# A nanobody against CsgC, mutation by mutation

The target was the curli assembly protein CsgC from Aurantimonadaceae.

Target sequence: MRAAGRHSALLAAGIMLVTGGASRAAEPGAIAAIVVEPTDDGVRMTGRAVALSVLSVDAKMTIERSGSGGRTSTSQGGRFTLEKGESADVATVGLSMAAGDALSVELVLSVDGRTIARSVVETAP

Starting nanobody, numbered sequentially along the chain: QVQLVESGGGLVQAGGSLRLSCAASGSISGALKIGWYRQAPGKQRELVAAILLGGIIAYADSVKGRFTLSRDNAKNTVYLQMNSLKPEDTAVYYCNVMSDGNYWGQGTQVTVSS

Predicted complex (target, then binder):
């Protein structure tokens, strides 16, 4: 889609070298990140996937709240096809909560039903 | 439940400095957001500066370079150092901690005279 390959900051100088070739990683993976930004009276959380290889990932960000009014759970997500190195914002939620509510936000990335990355943010007492 | 007590506000001439402190009654080390908002008369409350989970600090554009947010987890205290104050910084400043709830202090007045 775009001109990839511009990331190779080949060290022009000299030949250096590097070796890592001995390690082989059959890692299909992706990185799951939850990015937190402030809002006028709370925070906005964005689930972000960064692909480490070409893949189609199912993303699900689940927000659970519990407190004196009971427990609720909602989720967002979808399927995303990503190129190596591409990132995508796969869910966004704004949060404002009453004092005393517990909050857990979990982002799960999966391929064919198998979890390949997970990230969690929980409030601490 | 967390209680927040602000201090350090007051009257200062333009160009001066103030340091606000906010002491929390409980731990702030695991919070999603810790910081300061302000509200001038007739305006909506706005973000001034916040430390977010992971240590990233966000500042409003109007205060970047002049205000510095910091915290001392051992004392459960967050600080706002305000330098080069302008009359436009006049407002009630509110400490905010979002953790197991969303807690606010009662506010401290900052008045910057021209």

Every structure and binding effect described here was predicted by computation, not measured.

## CDR1 and CDR3 beside the target's Ala99 loop

Round 1 changed the binder's Leu32 to Val in CDR1 and Tyr103 to Thr in CDR3, for a predicted gain. Leu32 had rested on target Met45 and Thr123, whereas the shorter valine met target Val43 and Ala99. Thr103 gave up the tyrosine's contact with that alanine, which now formed a backbone hydrogen bond with binder Ser99. Binder Leu53 also reached target Val36 and Met45. Smaller side chains may have let the loops settle differently, though neither mutation was tested alone. Both were carried forward.

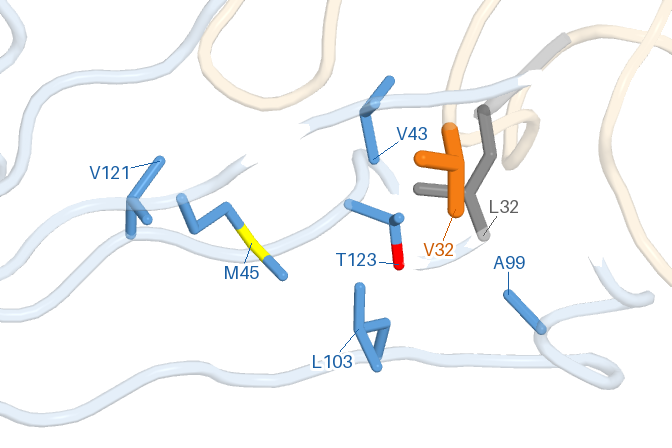
Leu32 to Val, with the old side chain gray, the new one orange, and target residues including Val43, Met45, Ala99 and Thr123 blue. Throughout, dashed lines are the polar contacts of just the one model drawn; the text goes by what most predictions agree on, which may be fewer bonds.

In round 2, Asp100 to Asn in CDR3 was predicted to be helpful. The aspartate had only grazed target Ala98, Gly100 and Asp101. Asn100 hydrogen-bonded to target Asp101 and paired backbone to backbone with target Gly100, while binder Leu53 traded target Val36 and Met45 for Leu103. A neutral amide of similar size probably avoided repulsion between two carboxylates. This became the best design so far.

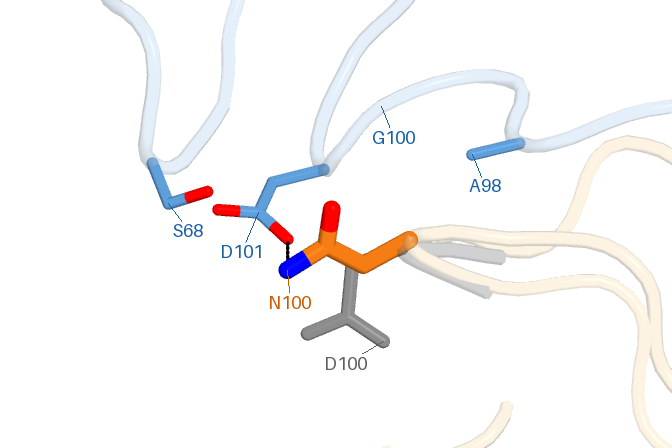
Asp100 to Asn, with target Ala98, Gly100 and Asp101.

Round 3 combined Ser29 to Phe in CDR1 with Met98 to Leu in CDR3, and was far inferior by the score. No reliable binding geometry emerged. Ser29 had hydrogen-bonded to the backbone of target Pro125, which a phenyl ring cannot do. Met98 had lain against target Gly42 and Leu95 through Met97, where branched leucine might fit less easily than flexible methionine. Like every losing variant, this one was discarded.

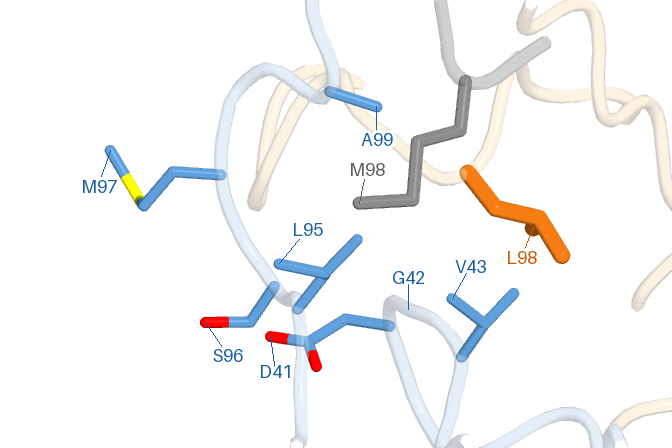
Met98 to Leu, overlaid on the earlier pose, with target Gly42, Leu95, Ser96 and Met97.

## Around the target's Pro38 and Thr123

Round 4 tried Lys33 to Ile in CDR1 and Leu52 to Phe in CDR2, with a large predicted loss. The binder could not be placed with confidence. Lys33 had hydrogen-bonded to the backbone of target Gly42 and leaned on Val43, while Leu52 had covered the target strand from Val36 to Pro38. Losing the amino group, crowding the strand with a ring, or both could have been responsible.

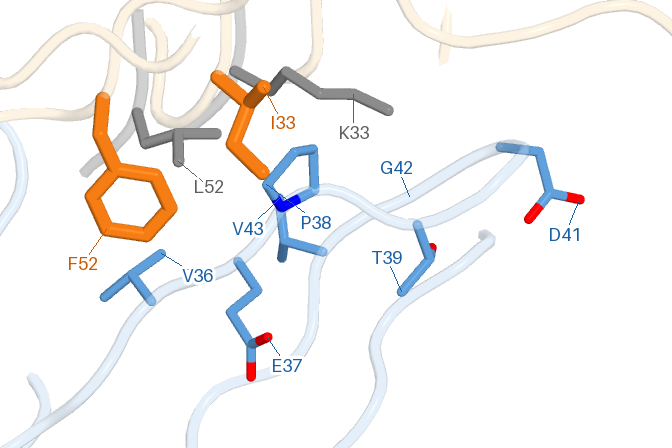
Lys33 to Ile and Leu52 to Phe, overlaid on the earlier pose, with target Val36, Pro38, Gly42 and Val43.

With Ala31 to Glu in CDR1 and Leu52 to Lys, round 5 was predicted to bind much more weakly. Its placement was uncertain. Ala31 had merely brushed target Thr123, but Leu52 had occupied a largely nonpolar patch around target Val36 and Pro38. Burying a charge there would probably be costly, even beside target Glu37, although the new glutamate may also have mattered.

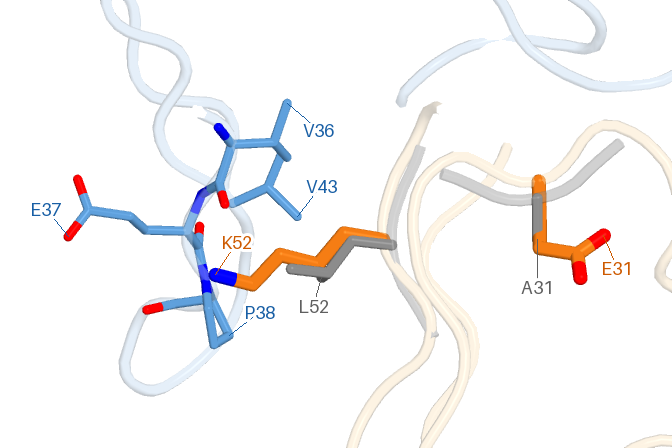
Ala31 to Glu and Leu52 to Lys, overlaid on the earlier pose, with target Val36, Glu37 and Pro38.

Round 6, Gly30 to Gln in CDR1, was predicted to be harmful. Where glycine had made only faint contact, glutamine hydrogen-bonded to target Thr123 and the backbone of Ala124, and rested on Pro125. However, binder Leu53 left target Leu103, and binder Asn100 lost its backbone pairing with target Gly100. New bonds at the end of the target chain apparently did not repay the contacts lost elsewhere.

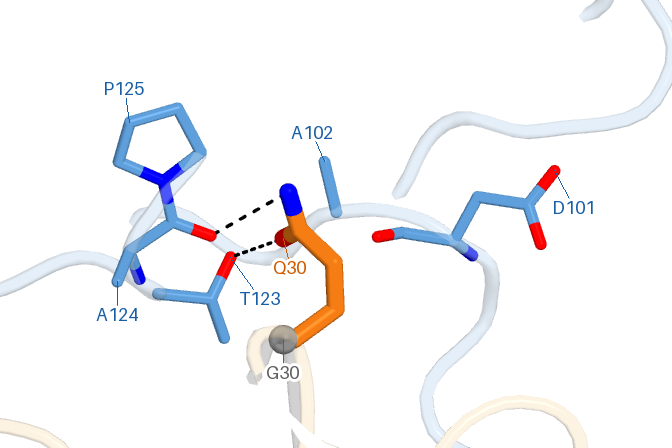
Gly30 to Gln, with the old binder overlaid on the new pose, beside target Thr123, Ala124 and Pro125.

## CDR3 and CDR1 facing the target's loops

Round 7 paired Gly30 to Leu with Asn102 to His in CDR3, and brought a large predicted loss. No dependable complex was modelled. Asn102 had hydrogen-bonded to the target backbone at Asp41 and Ser96, bridging two loops. Histidine can also form hydrogen bonds, but its ring holds the polar atoms differently. Added bulk at binder position 30 was another possible cause.

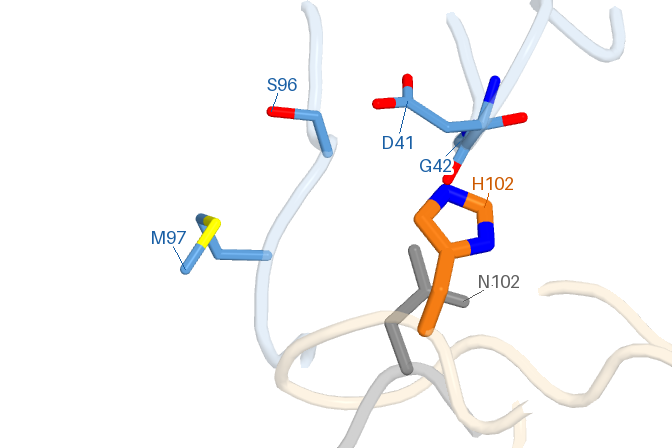
Asn102 to His, overlaid on the earlier pose, with target Asp41, Gly42, Ser96 and Met97.

In round 8, Gly101 to Val and Asn102 to His, both in CDR3, were together predicted to be very harmful. The binder's position was again unresolved. Gly101 had made little contact with target Ala98, but glycine permits backbone angles that valine resists. The histidine shared with round 7 cast suspicion on replacing Asn102 without isolating it.

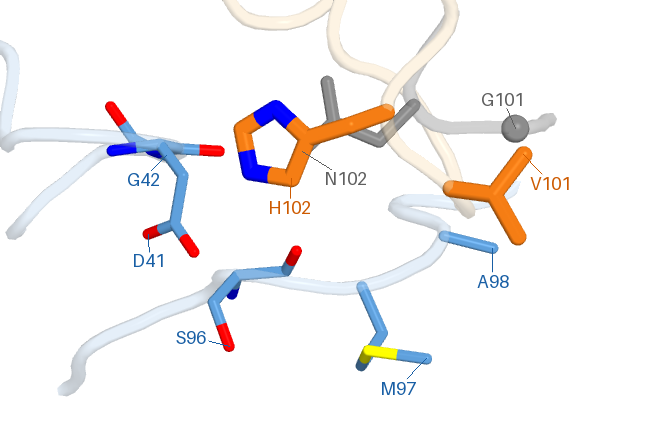
Gly101 to Val and Asn102 to His, overlaid on the earlier pose, with target Asp41, Ser96 and Ala98.

Round 9 introduced Ala31 to Val in CDR1 and Ser99 to Arg in CDR3, and was superior by the score. Valine, like alanine, only skimmed target Thr123. Arg99 lost serine's backbone bonds to target Ala99 and Gly100 and lay near target Asp101, where opposite charges might attract, though no steady salt bridge appeared. Elsewhere, binder Val32 moved from target Ala99 to Val43, and binder Leu53 regained target Val36. These mixed changes did not clearly explain the gain. Both mutations joined the best design so far.

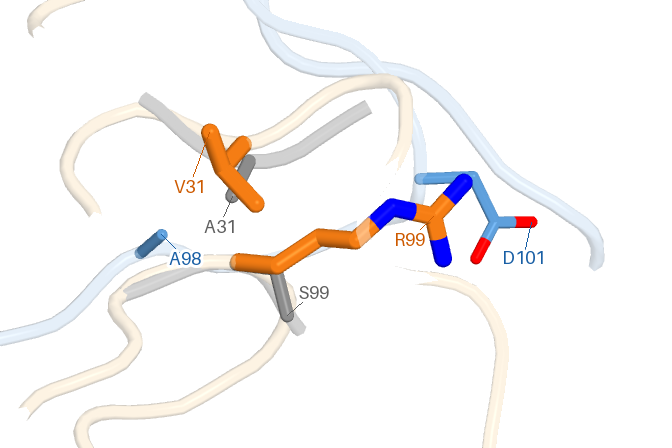
Ala31 to Val and Ser99 to Arg, with the old binder overlaid on the new pose, beside target Ala98 and Asp101.

## CDR2 against the target's strands

Leu52 to Ser, in round 10, gave a large predicted loss. The variant had no trustworthy placement. Small, polar serine presumably could not replace leucine's cover over target Val36, Glu37 and Pro38. Unlike rounds 4 and 5, this single mutation tied the loss to binder position 52.

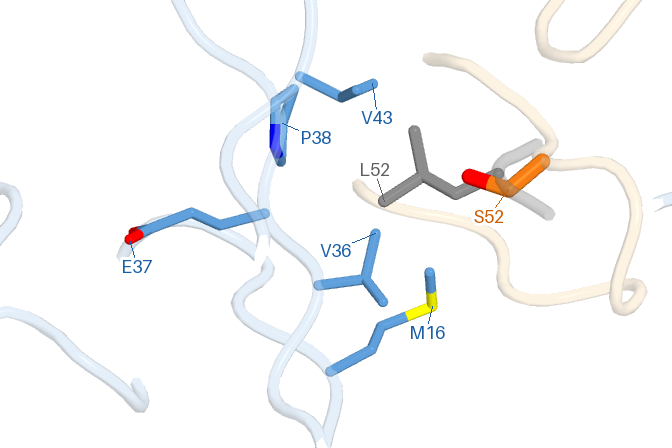
Leu52 to Ser, overlaid on the earlier pose, with target Val36, Glu37 and Pro38.

Round 11 changed Gly54 to Leu in CDR2 and Asn102 to Gln, and was predicted to bind far more weakly. No convincing arrangement was found. Gly54 had lightly touched target Val121 and Glu122, where leucine may have lacked room. Glutamine kept the amide of Asn102, but its extra carbon could have spoiled the bridge between target Asp41 and Ser96.

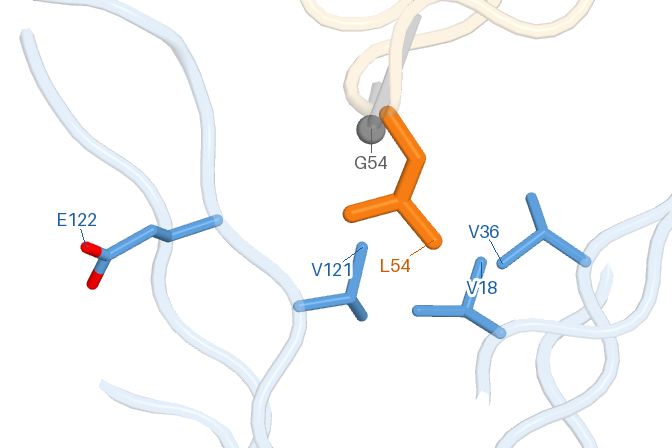
Gly54 to Leu, overlaid on the earlier pose, with target Val36, Val121 and Glu122.

Round 12, Lys33 to Val with Leu53 to Val in CDR2, was far inferior by the score. The modelled complex was unreliable. Leu53 had spanned target Val36, Met45, Leu103 and Val121 through Thr123, a mostly hydrophobic surface that shorter valine might not reach across. The pair also removed the lysine that had bonded to target Gly42, so the cause remained ambiguous.

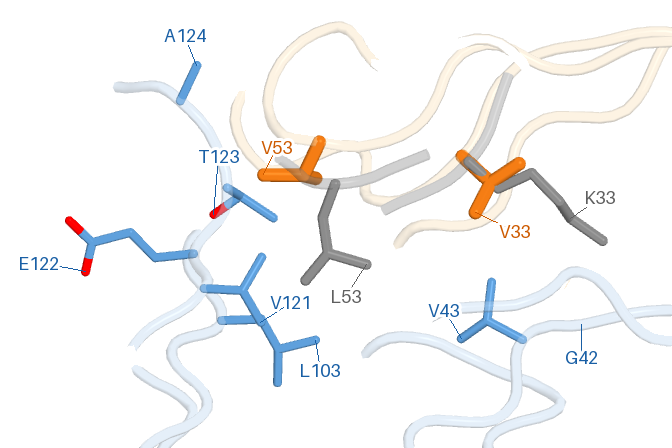
Lys33 to Val and Leu53 to Val, overlaid on the earlier pose, with target Gly42, Leu103, Val121 and Thr123.

In round 13, Leu52 to Ile and Arg99 to Lys were jointly predicted to be very harmful. Isoleucine still covered target Val36 through Pro38, and lysine, like arginine, hardly met the target. Yet the binder shifted: its Val32 left target Val43 and Leu103 for Met97 and Ala98, and its Lys33 lost the bond to target Gly42. Preserving hydrophobicity and charge was apparently not enough to preserve the fit.

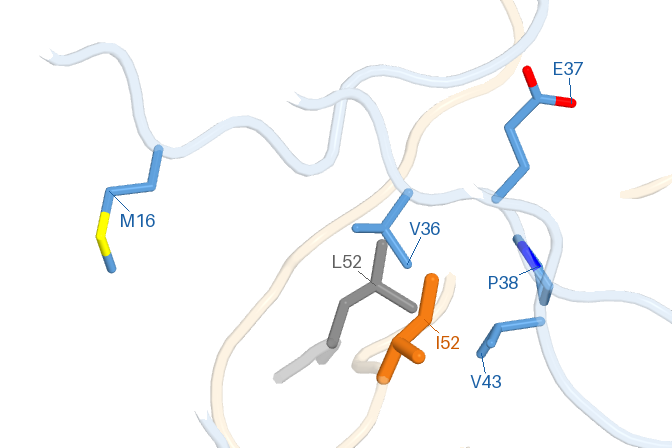
Leu52 to Ile, with target Val36, Glu37, Pro38 and Val43.

## The target's Gly42 loop and its neighbors

Round 14 tested Asn100 to Gln and Asn102 to Ile, with a large predicted loss. Gln100 paired its backbone with target Ala98, replacing asparagine's bond to target Gly100. Ile102 rested on target Asp41, but its hydrocarbon side chain could not reproduce the bonds to Asp41 and Ser96. The binder's framework Trp104 also lost target Asp41. The broken bridge was a plausible cause, though not isolated.

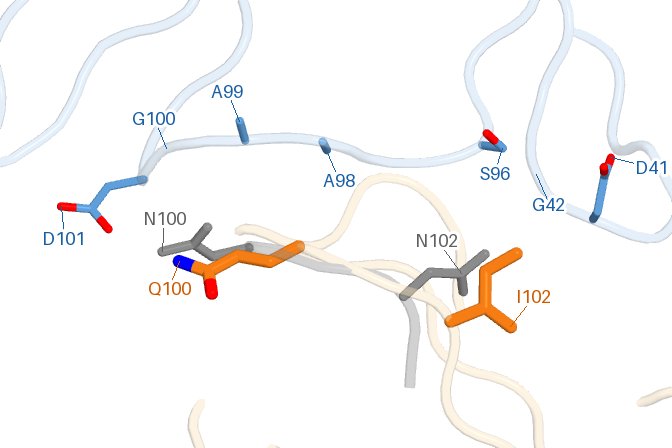
Asn100 to Gln and Asn102 to Ile, with target Asp41, Ser96, Ala98 and Gly100.

With Lys33 to Leu and Arg99 to Ser, round 15 was predicted to bind much more weakly. The binder could not be reliably positioned. Arg99 had made only glancing contacts, and serine had been tolerated there before round 9. That made losing the bond from Lys33 to target Gly42 the likelier explanation.

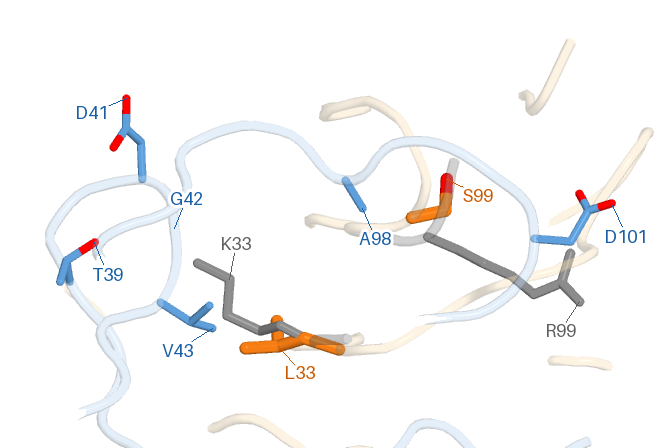
Lys33 to Leu and Arg99 to Ser, overlaid on the earlier pose, with target Gly42, Val43, Ala98 and Asp101.

Round 16 changed Met98 to Val and Gly101 to Trp, and was far inferior by the score. Valine kept methionine's contact with target Gly42 but lost Leu95 through Ala98. Tryptophan lay on target Met97, without the backbone bond that glycine had by then formed with target Ala98. The binder shifted too, perhaps because bulk was removed from a filled site and added at a tight one.

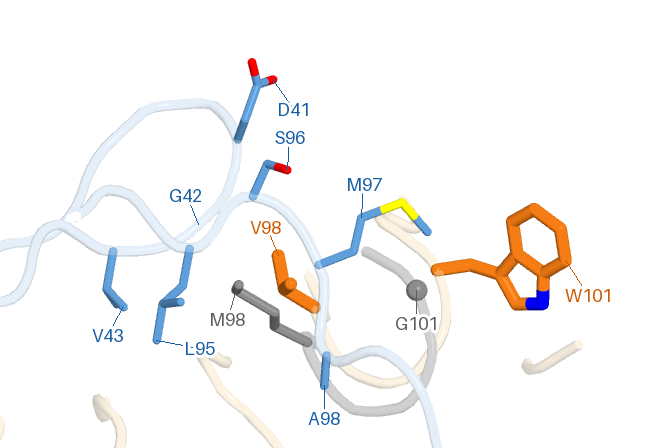
Met98 to Val and Gly101 to Trp, with target Gly42, Leu95, Met97 and Ala98.

In round 17, Lys33 to Arg was predicted to be very harmful. No credible binding geometry remained. Since arginine kept the positive charge, charge alone could not account for lysine's role. The broad guanidinium group probably fitted poorly where slender lysine had met target Gly42 and Val43.

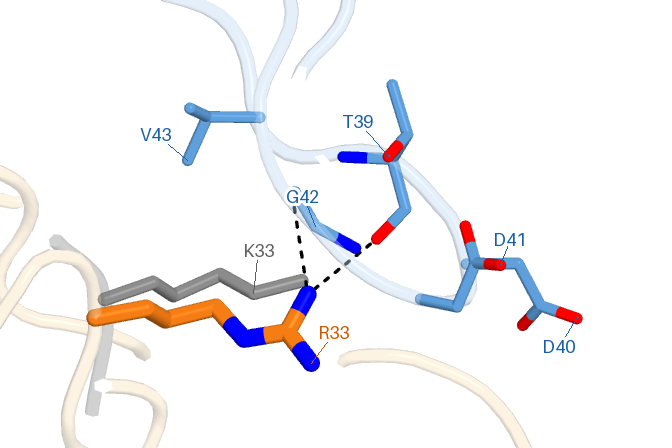
Lys33 to Arg, overlaid on the earlier pose, with target Thr39 through Val43.

Round 18 combined Ile57 to Leu and Ala58 to His, both in CDR2, for a predicted loss. Neither residue at binder position 57 steadily touched the target, and histidine rested on target Pro38 as alanine had. The contacts did not explain this result.

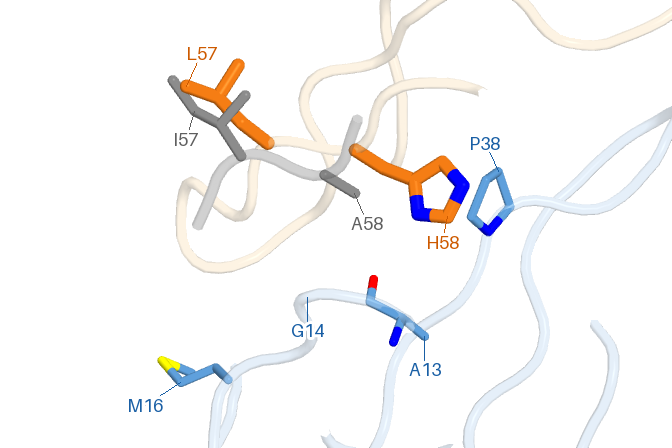
Ile57 to Leu and Ala58 to His, with target Ala13, Gly14, Met16 and Pro38.

## The whole interface

The best design overall came from round 9 and was far superior to the start by the score. It carried Ala31 to Val, Leu32 to Val, Ser99 to Arg, Asp100 to Asn and Tyr103 to Thr, and its interface was predicted with confidence.

Final sequence: QVQLVESGGGLVQAGGSLRLSCAASGSISGVVKIGWYRQAPGKQRELVAAILLGGIIAYADSVKGRFTLSRDNAKNTVYLQMNSLKPEDTAVYYCNVMRNGNTWGQGTQVTVSS

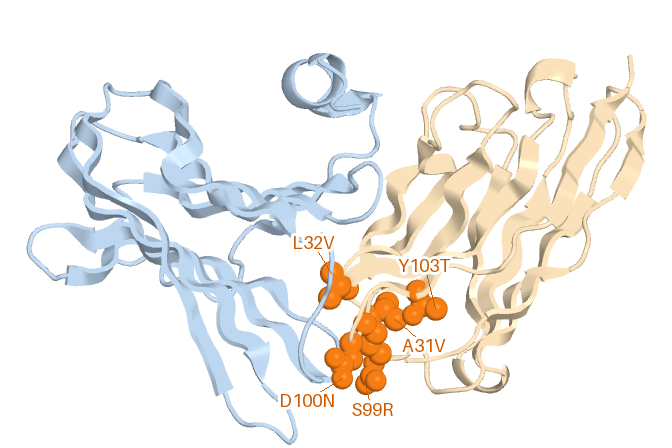
The final complex, with the target pale blue, the binder pale orange and side chains that differ from the start as orange spheres.

The predictions favored hydrophobic side chains against the target's strands: binder Leu52 over target Val36 through Pro38, binder Leu53 across target Met45, Leu103 and Val121, and binder Val32 on target Val43 and Leu103. Long, flexible Met98 in the binder appeared to suit the space between target Gly42 and Leu95 through Ala98.

Along the target's loops, they favored hydrogen bonds to its backbone: binder Lys33 to target Gly42, neutral Asn100 to target Gly100, compact Gly101 to target Ala98, and Asn102 to target Asp41 and Ser96. The binder's framework Tyr37, Leu47 and Trp104 added contacts but were never varied.

Single mutations argued most clearly against serine at binder position 52, arginine at 33, aspartate at 100 and glutamine at 30. Paired mutations suggested, less firmly, that a design should avoid shortening Leu53 or Met98, replacing Asn102, making position 33 hydrophobic, or enlarging Gly54 or Gly101. Even chemically similar replacements brought large predicted losses, so the predictions appeared to favor exact length and shape as well as suitable chemistry.